# Shaping a minibinder for an ArsR-type helix-turn-helix domain

The starting design is a 92-residue minibinder that rests a helix and several strands against its target, a bacterial HTH arsR-type domain-containing protein.

Target sequence: MKKTASAFKAIGEPNRLKIVELLSSGEKCVCEIEAALDLPQNLVSHHLRVLREADLITVCCEAQWKHYSLNKKSINSLAKNLQNLTHKKCSNISPRKSCTL

Starting binder: GLLAEFRRPSEEAKRRAVELVEENRVEGLARTREGDYYLNIYRDLETGLYYYVFLRRVGNDVRAILAMAAPRYYRAREAFRALREVARELRQ

The two are predicted to dock like this:
């Protein structure tokens, strides 16, 4: 649960969500991310660090330069954790009245 | 002149620009967009060289297509025009 909250905090910022969306089309280097976001490089680097520390993106160093990619396993796990909240069994504590319109 | 200097893009300049940006060793001077093309201009804080990174958007994909290093600063509009011409020539 603590890891899940940290991941939501990391992705819940507009620029970081835009980075995640951008990387859905494939890996990119820092200059490509900077261009797409129209942010100075120090802010882009900060956002990438936050996303990487939350395990939502990965960096690959095998190409001519560093590339960033989605961590699809981590993102899918986050989505599953949310979905699991809607599938939990109701407690056998006395039901409260539903909200009425 | 300006166009002649910009006919010297290289993969090494692209690699170096990306490395310097990753290491936070540049001053970002410009980020401009015209249509599906972007130009980022950086100044290497150690050497004073200027790096011109030219990028293209296709759908949601943005790729660096050219880069060059030069000792002189050119305004973004002028550099953009020159680099677009170079990119066109390379496709032929």
């Amino acid at each position: 649960m603590k890891k899940t909250a940290s991941a939501f905090k990391a992705i819940g910022e507009p620029n970081r969500l835009k980075i995640v969306e951008l990387l859905s089309s494939g890996e990119k280097c820092v200059c490509e991310i900077e261009a797409a976001l129209d942010l100075p490089q120090n802010l882009v680097s900060h956002h990438l660090r936050v996303l990487r520390e939350a395990d939502l993106i990965t960096v690959c160093c095998e190409a001519q330069w560093k590339h960033y990619s989605l961590n699809k396993k981590s993102i899918n796990s986050l989505a599953k954790n949310l979905q699991n909240l809607t599938h939990k069994k109701c407690s056998n504590i006395s039901p409260r009245k539903s909200c009425t319109l | 002149g300006l166009l002649a200097e910009f006919r010297r893009p290289s993969e090494e300049a692209k690699r170096r620009a990306v490395e310097l940006v990753e290491e936070n060793r540049v001053e970002g001077l410009a980020r401009t967009r015209e249509g599906d093309y972007y130009l980022n201009i950086y100044r290497d804080l150690e050497t004073g060289l200027y790096y011109y990174v030219f990028l293209r958007r296709v759908g949601n994909d943005v790729r660096a297509i050219l880069a060059m290093a030069a000792p002189r600063y050119y305004r973004a509009r002028e550099a953009f025009r020159a680099l677009r011409e170079v990119a066109r020539e390379l496709r032929q």

The binder's second helix lies along the target's C29 to C31 and its W65, K66 and Y68. The binder's strands cover the target's E32 to A35 and reach the charged K28 and D38 on either side.

All structures and outcomes here are computed, and no affinity has been measured. Each step mutates the incumbent, the best binder so far, and is compared with it.

## The helix and the strand beside it

Do E22A and N24I improve predicted binding? No, they make it far worse. In the incumbent, E22 at the end of the helix lies against the target's V30, K66 and Y68, hydrogen bonding to the tyrosine. The binder's N24, in the next loop, hydrogen bonds to target Q41. Neither replacement side chain can make such bonds, and the variant has no reliable pose. Lost polar anchoring is a plausible cause, though either mutation could be responsible.

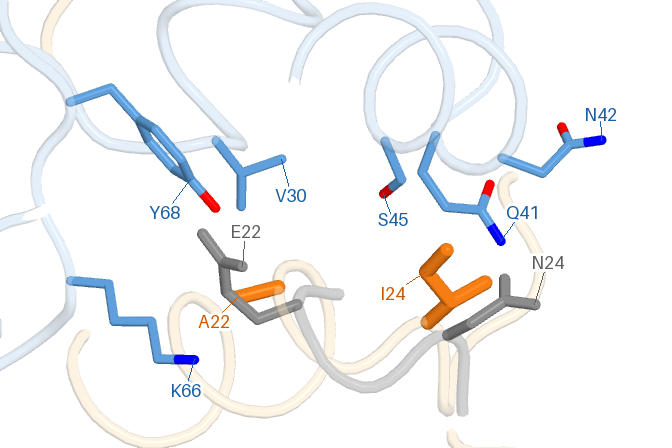
E22A and N24I overlaid on the incumbent's pose near target V30, Q41 and Y68, with old side chains in gray, new ones in orange and target residues in blue. In every panel, a dashed line is a polar contact in that particular model; the text goes by what most predictions agree on, which may be fewer bonds.

Would the A64F variant be preferred over the incumbent? Yes, it is predicted to bind far better. On the binder's fourth strand, A64 touches target E32 and makes a backbone hydrogen bond to it. Phenylalanine keeps that arrangement and also reaches target C31. The ring probably buries surface that a methyl group leaves open, outweighing some losses elsewhere, such as binder Y42's contact with that cysteine. A64F is carried forward.

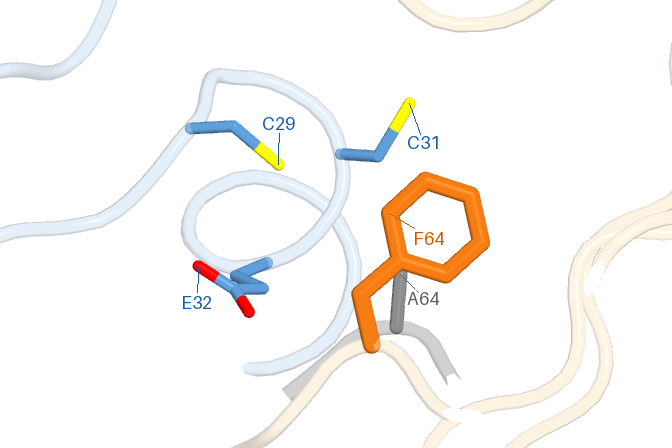
A64F beside target C29, C31 and E32.

## The polar contacts

How do E22V and Y42N look for binding? Poor: predicted binding deteriorates sharply. Valine cannot reproduce binder E22's hydrogen bond to target Y68. On the second strand, binder Y42 leans on target E34 and hydrogen bonds to it, and asparagine, though polar, has much less reach. Either loss might explain why the variant cannot be placed with confidence.

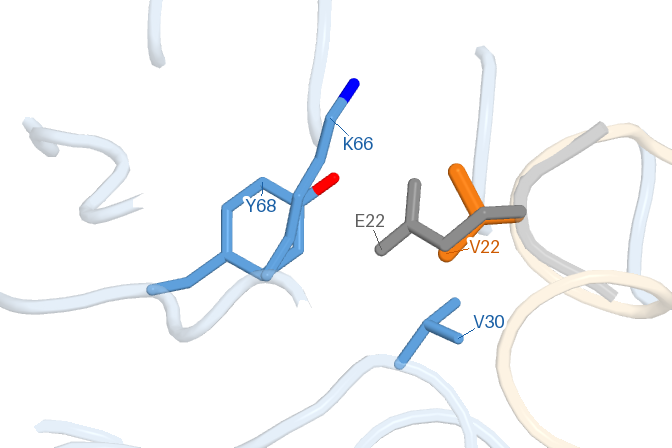
E22V overlaid on the incumbent's pose, near target V30, K66 and Y68.

Is R31L good or bad for binding? Very bad, by prediction. R31, on the binder's first strand, touches target D38 and L39 and forms a salt bridge with the aspartate. Leucine offers hydrophobic surface but no charge, and the pose becomes uncertain. Since this mutation comes alone, the arginine itself matters, most likely through its long reach to that acid.

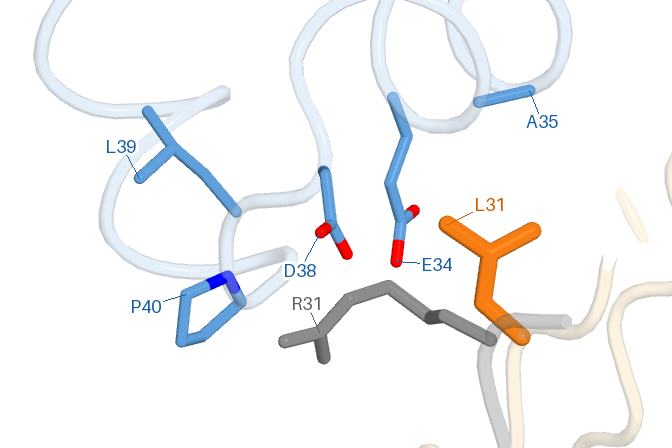
R31L overlaid on the incumbent's pose, near target E34, D38 and L39.

Do E22F and D61H make the binder stickier? No, it is expected to be far less sticky. Phenylalanine puts a bulky ring where binder E22 hydrogen bonds to target Y68. On the fourth strand, histidine removes the negative charge that pairs binder D61 with target K28. No dependable pose emerges, so crowding and lost polar contacts cannot be told apart.

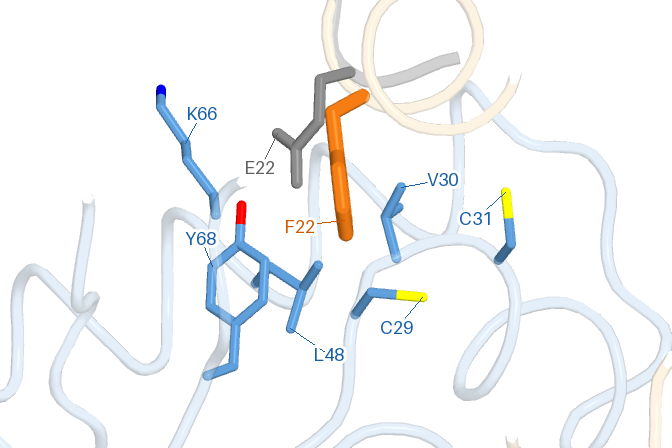
E22F overlaid on the incumbent's pose, with target V30, K66 and Y68 among its neighbors.

## Along the helix and its following loop

Do E11Q and K14Q raise, lower or preserve binding? They lower it in the prediction. Binder E11 only grazes target Q64 and W65, and its replacement makes no lasting contact. Binder K14 rests on that tryptophan, as does the glutamine that replaces it. Lysine's long chain and positive charge may suit an aromatic ring better, but the contacts change little and neither mutation is tested alone.

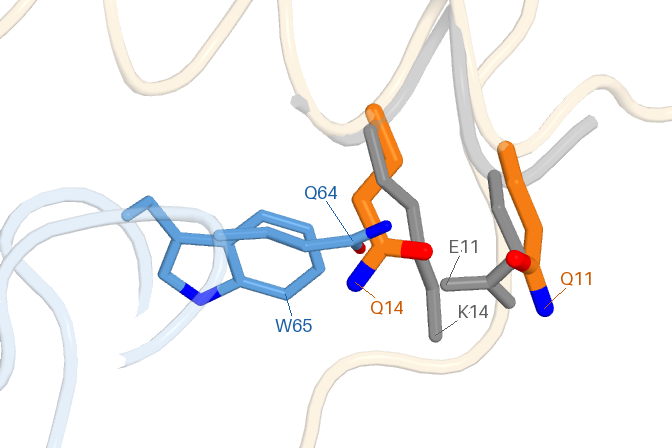
E11Q and K14Q near target Q64 and W65.

Does R25Y improve binding? No, predicted binding gets much worse. Neither arginine nor tyrosine at this binder loop position keeps in contact with the target, and the only difference noted elsewhere is that binder V53 now touches target C31. The contacts do not explain the drop. An effect on the loop's shape or the binder's overall charge is conceivable.

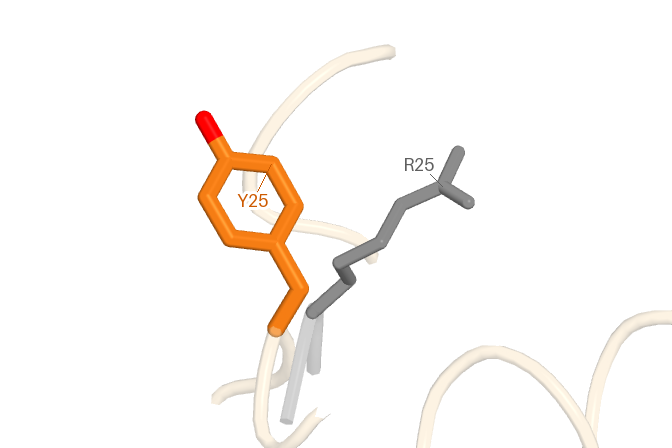
R25Y, with no target residue near enough to be drawn.

Would a variant with V18I and N24Q be preferred? Yes, it is modelled to bind better. In the binder's helix, V18 touches target C29 and W65, and the slightly larger isoleucine extends to C31 as well. Binder Q24 gives up asparagine's hydrogen bond to target Q41 and only brushes Q41, N42 and S45. Fuller hydrophobic packing is an appealing explanation, but the gain belongs to the pair, and both mutations join the incumbent.

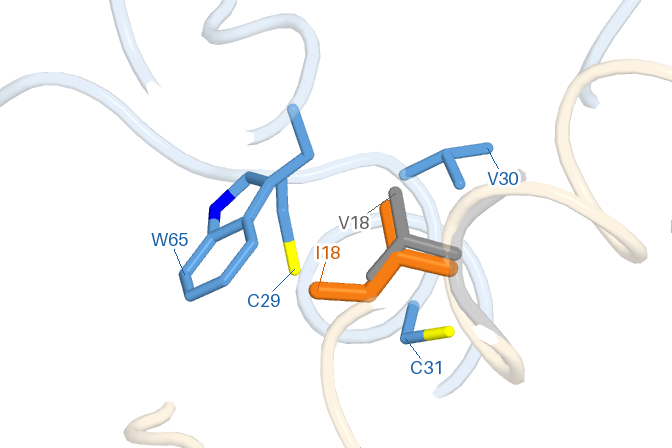
V18I among target C29, V30, C31 and W65.

## The face of the sheet and the helix alongside

How do K14A and R31E look? Poor, with a steep fall in predicted binding and no trustworthy pose. Alanine removes most of the side chain that binder K14 lays on target W65. Glutamate at binder position 31 puts a negative charge where arginine pairs with target D38. Repulsion there would fit the earlier R31L result, although K14A may contribute.

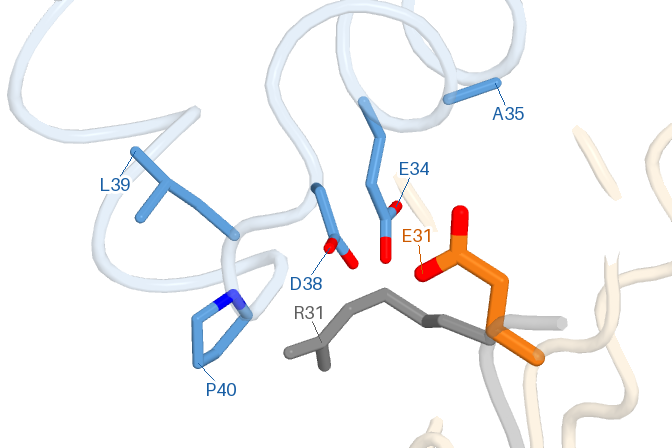
R31E overlaid on the incumbent's pose, near target E34, D38 and L39.

Are E11A and L55V good or bad for binding? Neither, as the prediction is about the same. Alanine loses binder E11's faint contact with target Q64 and W65. On the third strand, valine touches target E32 and A35 just as leucine does. Nearby contacts shuffle: binder Q24 gains a hydrogen bond to target S45, for example, while binder D61 loses one to target S25. The smaller side chains seem tolerated together, but the incumbent stays.

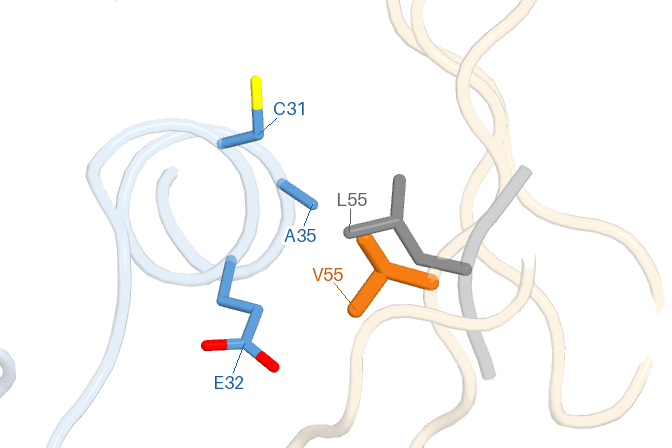
L55V next to target C31, E32 and A35.

Do R31A and Y42D make the binder stickier? No, the model has it much less sticky. Alanine cannot form binder R31's salt bridge with target D38. Aspartate replaces the tyrosine that hydrogen bonds to target E34, potentially setting one acid against another. The pose is unresolved, but both mutations look ill suited to this negatively charged patch.

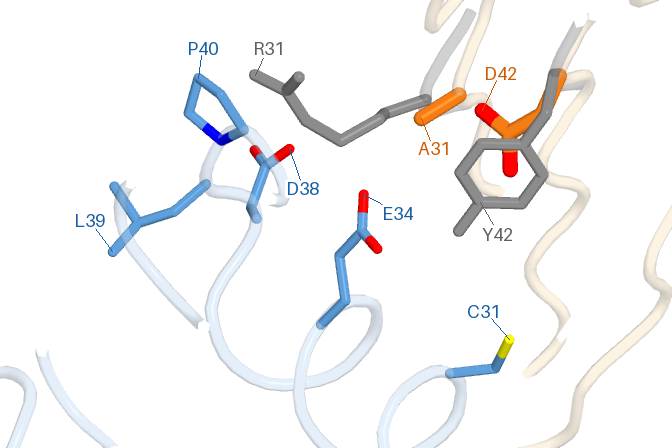
R31A and Y42D overlaid on the incumbent's pose, near target C31, E34 and D38.

What do R31L and F64Y do to binding? They lower it greatly in the calculation. Binder R31's bridge to target D38 is removed again, while a hydroxyl is added to the binder ring that now covers target C29, C31 and E32. No convincing pose results. Because R31L was so damaging alone, this step says little about tyrosine at position 64.

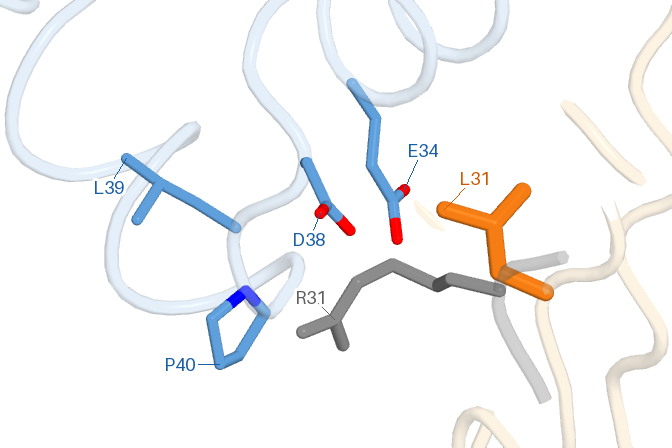
R31L overlaid on the incumbent's pose, beside target D38, L39 and P40.

Does R31L by itself improve binding, now that the binder carries I18 and Q24? No, predicted binding is again far worse. The arginine still meets target D38 and L39 in the incumbent, and with leucine the binder has no settled placement. The gains in the helix and loop apparently cannot compensate for losing it.

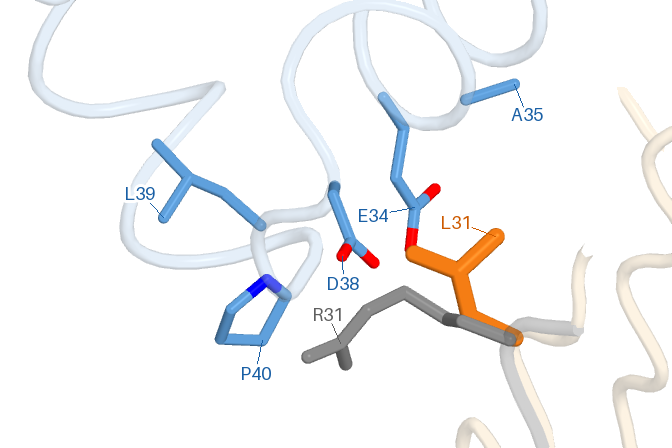
R31L near target E34, D38 and L39.

Would a variant with V21L and E46D be preferred? No, the incumbent is expected to bind better. In the binder's helix, leucine touches the same target residues as valine, V30 and C31, while loop position 46 has no steady contact with either acid. Elsewhere, binder Q24 and V53 gain contacts, but binder R15 leaves target Q64 and binder R31 leaves target L39. Leucine's different shape may nudge the binder, though E46D cannot be ruled out.

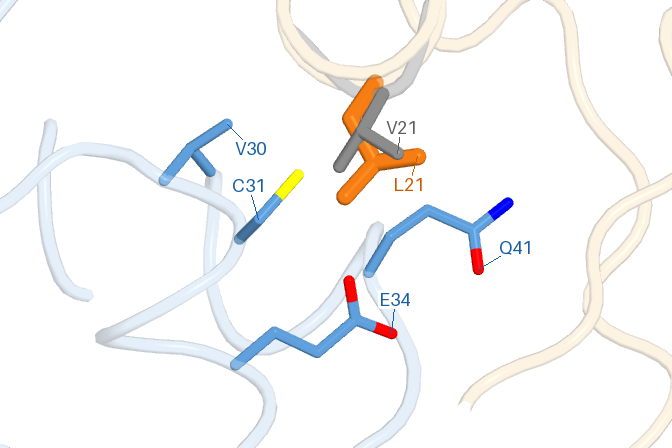
V21L near target V30, C31, E34 and Q41.

## The edges of the interface

How do Y38M and N60I look for binding? Promising: predicted binding improves. On the binder's second strand, flexible methionine takes over tyrosine's contact with target A35. In a binder loop, N60 just grazes target L22, while isoleucine lightly touches E21, L22, S24 and S25. Binder V62 gains a backbone hydrogen bond to target K28, and binder Q24 bonds to target S45, although binder D61 and F64 lose contacts. The sheet may be settling more favorably, with neither mutation separately credited. Both are kept.

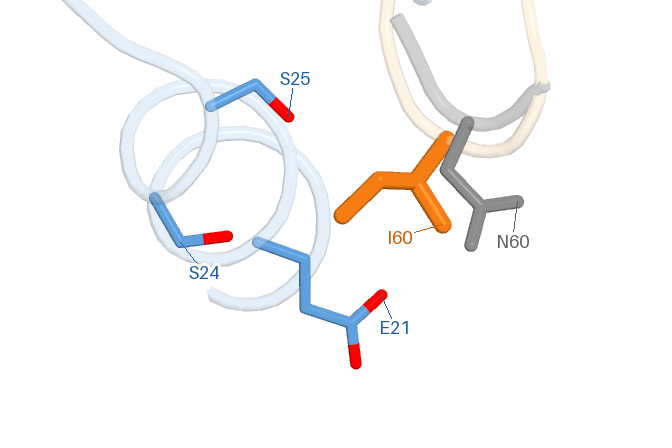
N60I near target E21, S24 and S25.

Is E11F good or bad for binding? Neither, according to the prediction. Glutamate at this position in the binder's helix hardly reaches target W65, whereas phenylalanine lies against both Q64 and W65. The added contact brings no clear benefit, perhaps because it sits at the exposed rim. The incumbent keeps E11.

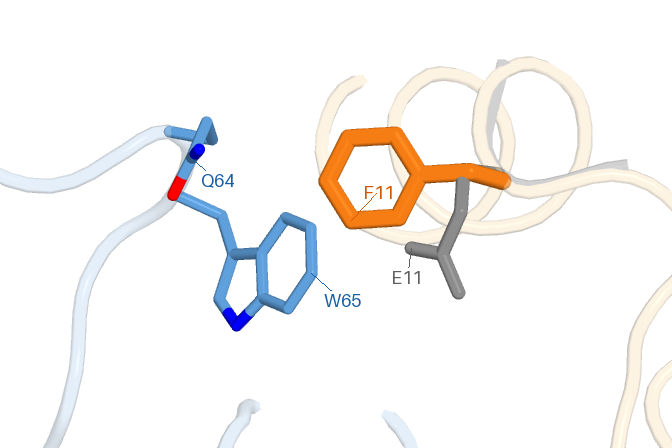
E11F beside target Q64 and W65.

Do R33Y and V62H make the binder stickier? No, it is predicted to be far less sticky. R33, on the binder's first strand, hydrogen bonds to the backbone of target A35. On the fourth strand, binder V62 nestles against target L22, E32 and A36 while bonding to K28 through its backbone. Tyrosine may miss arginine's bond, and histidine may be too large and polar for valine's place, but there is no reliable pose to check.

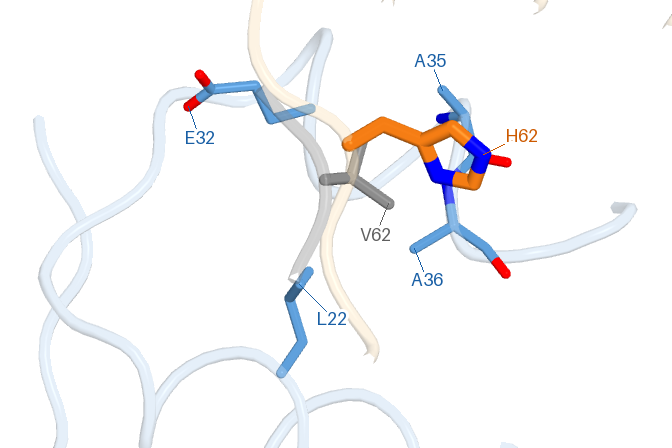
V62H overlaid on the incumbent's pose, among target L22, E32, A35 and A36.

Do R33Q and V62H raise, lower or preserve binding? They lower predicted binding drastically, again leaving the pose in doubt. Glutamine can donate a hydrogen bond but is shorter than the arginine that reaches target A35. Histidine in the spot beside target L22 and A36 is common to this step and the previous one, which makes it a suspect. Both steps also remove binder R33, however, so the cause remains open.

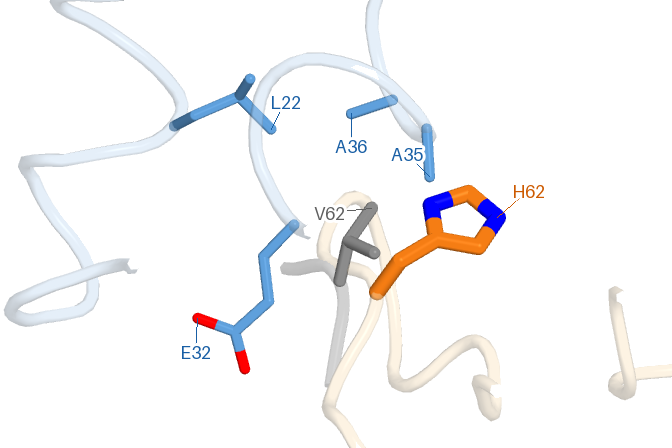
V62H near target L22, E32, A35 and A36.

## The resulting interface

The best design carries V18I, N24Q, Y38M, N60I and A64F. It is predicted to bind far better than the start, with a confidently modelled interface.

Final binder: GLLAEFRRPSEEAKRRAIELVEEQRVEGLARTREGDYMLNIYRDLETGLYYYVFLRRVGIDVRFILAMAAPRYYRAREAFRALREVARELRQ

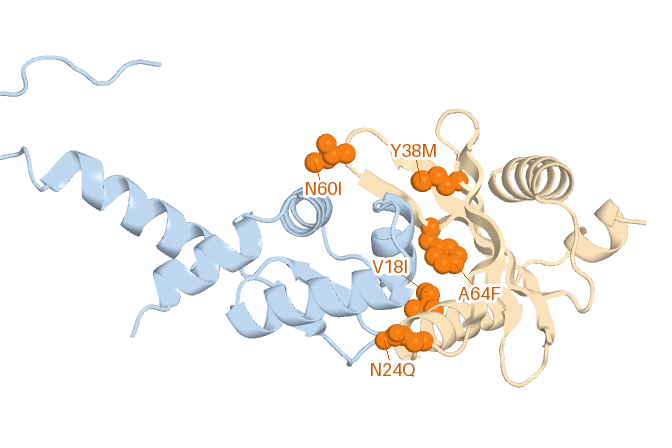
The whole final complex, with the target in pale blue, the binder in pale orange and side chains that differ from the start as orange spheres.

What does this target want from a binder? The predictions favor hydrophobic cover around the target's C29 to E32. Phenylalanine at binder position 64 has the clearest support, joined by isoleucine at 18 and valine at 21. Glutamine at 24, methionine at 38 and isoleucine at 60 are also favored, though each was introduced with a partner, as was I18.

Around that center, the predictions favor matching polar groups. Above all, they call for arginine at binder position 31, opposite target D38. Evidence from paired mutations also supports keeping binder E22 for target Y68, Y42 for target E34, D61 for target K28, K14 for target W65 and R33 for the backbone of target A35, along with a compact valine at 62.

They disfavor stripping these polar side chains, placing acids opposite target E34 or D38, and swapping binder R25 for tyrosine, even though it makes no steady contact. Extra bulk at binder position 11 earns nothing in predicted binding, and at 21 or 62 it appears only in variants modelled to bind worse.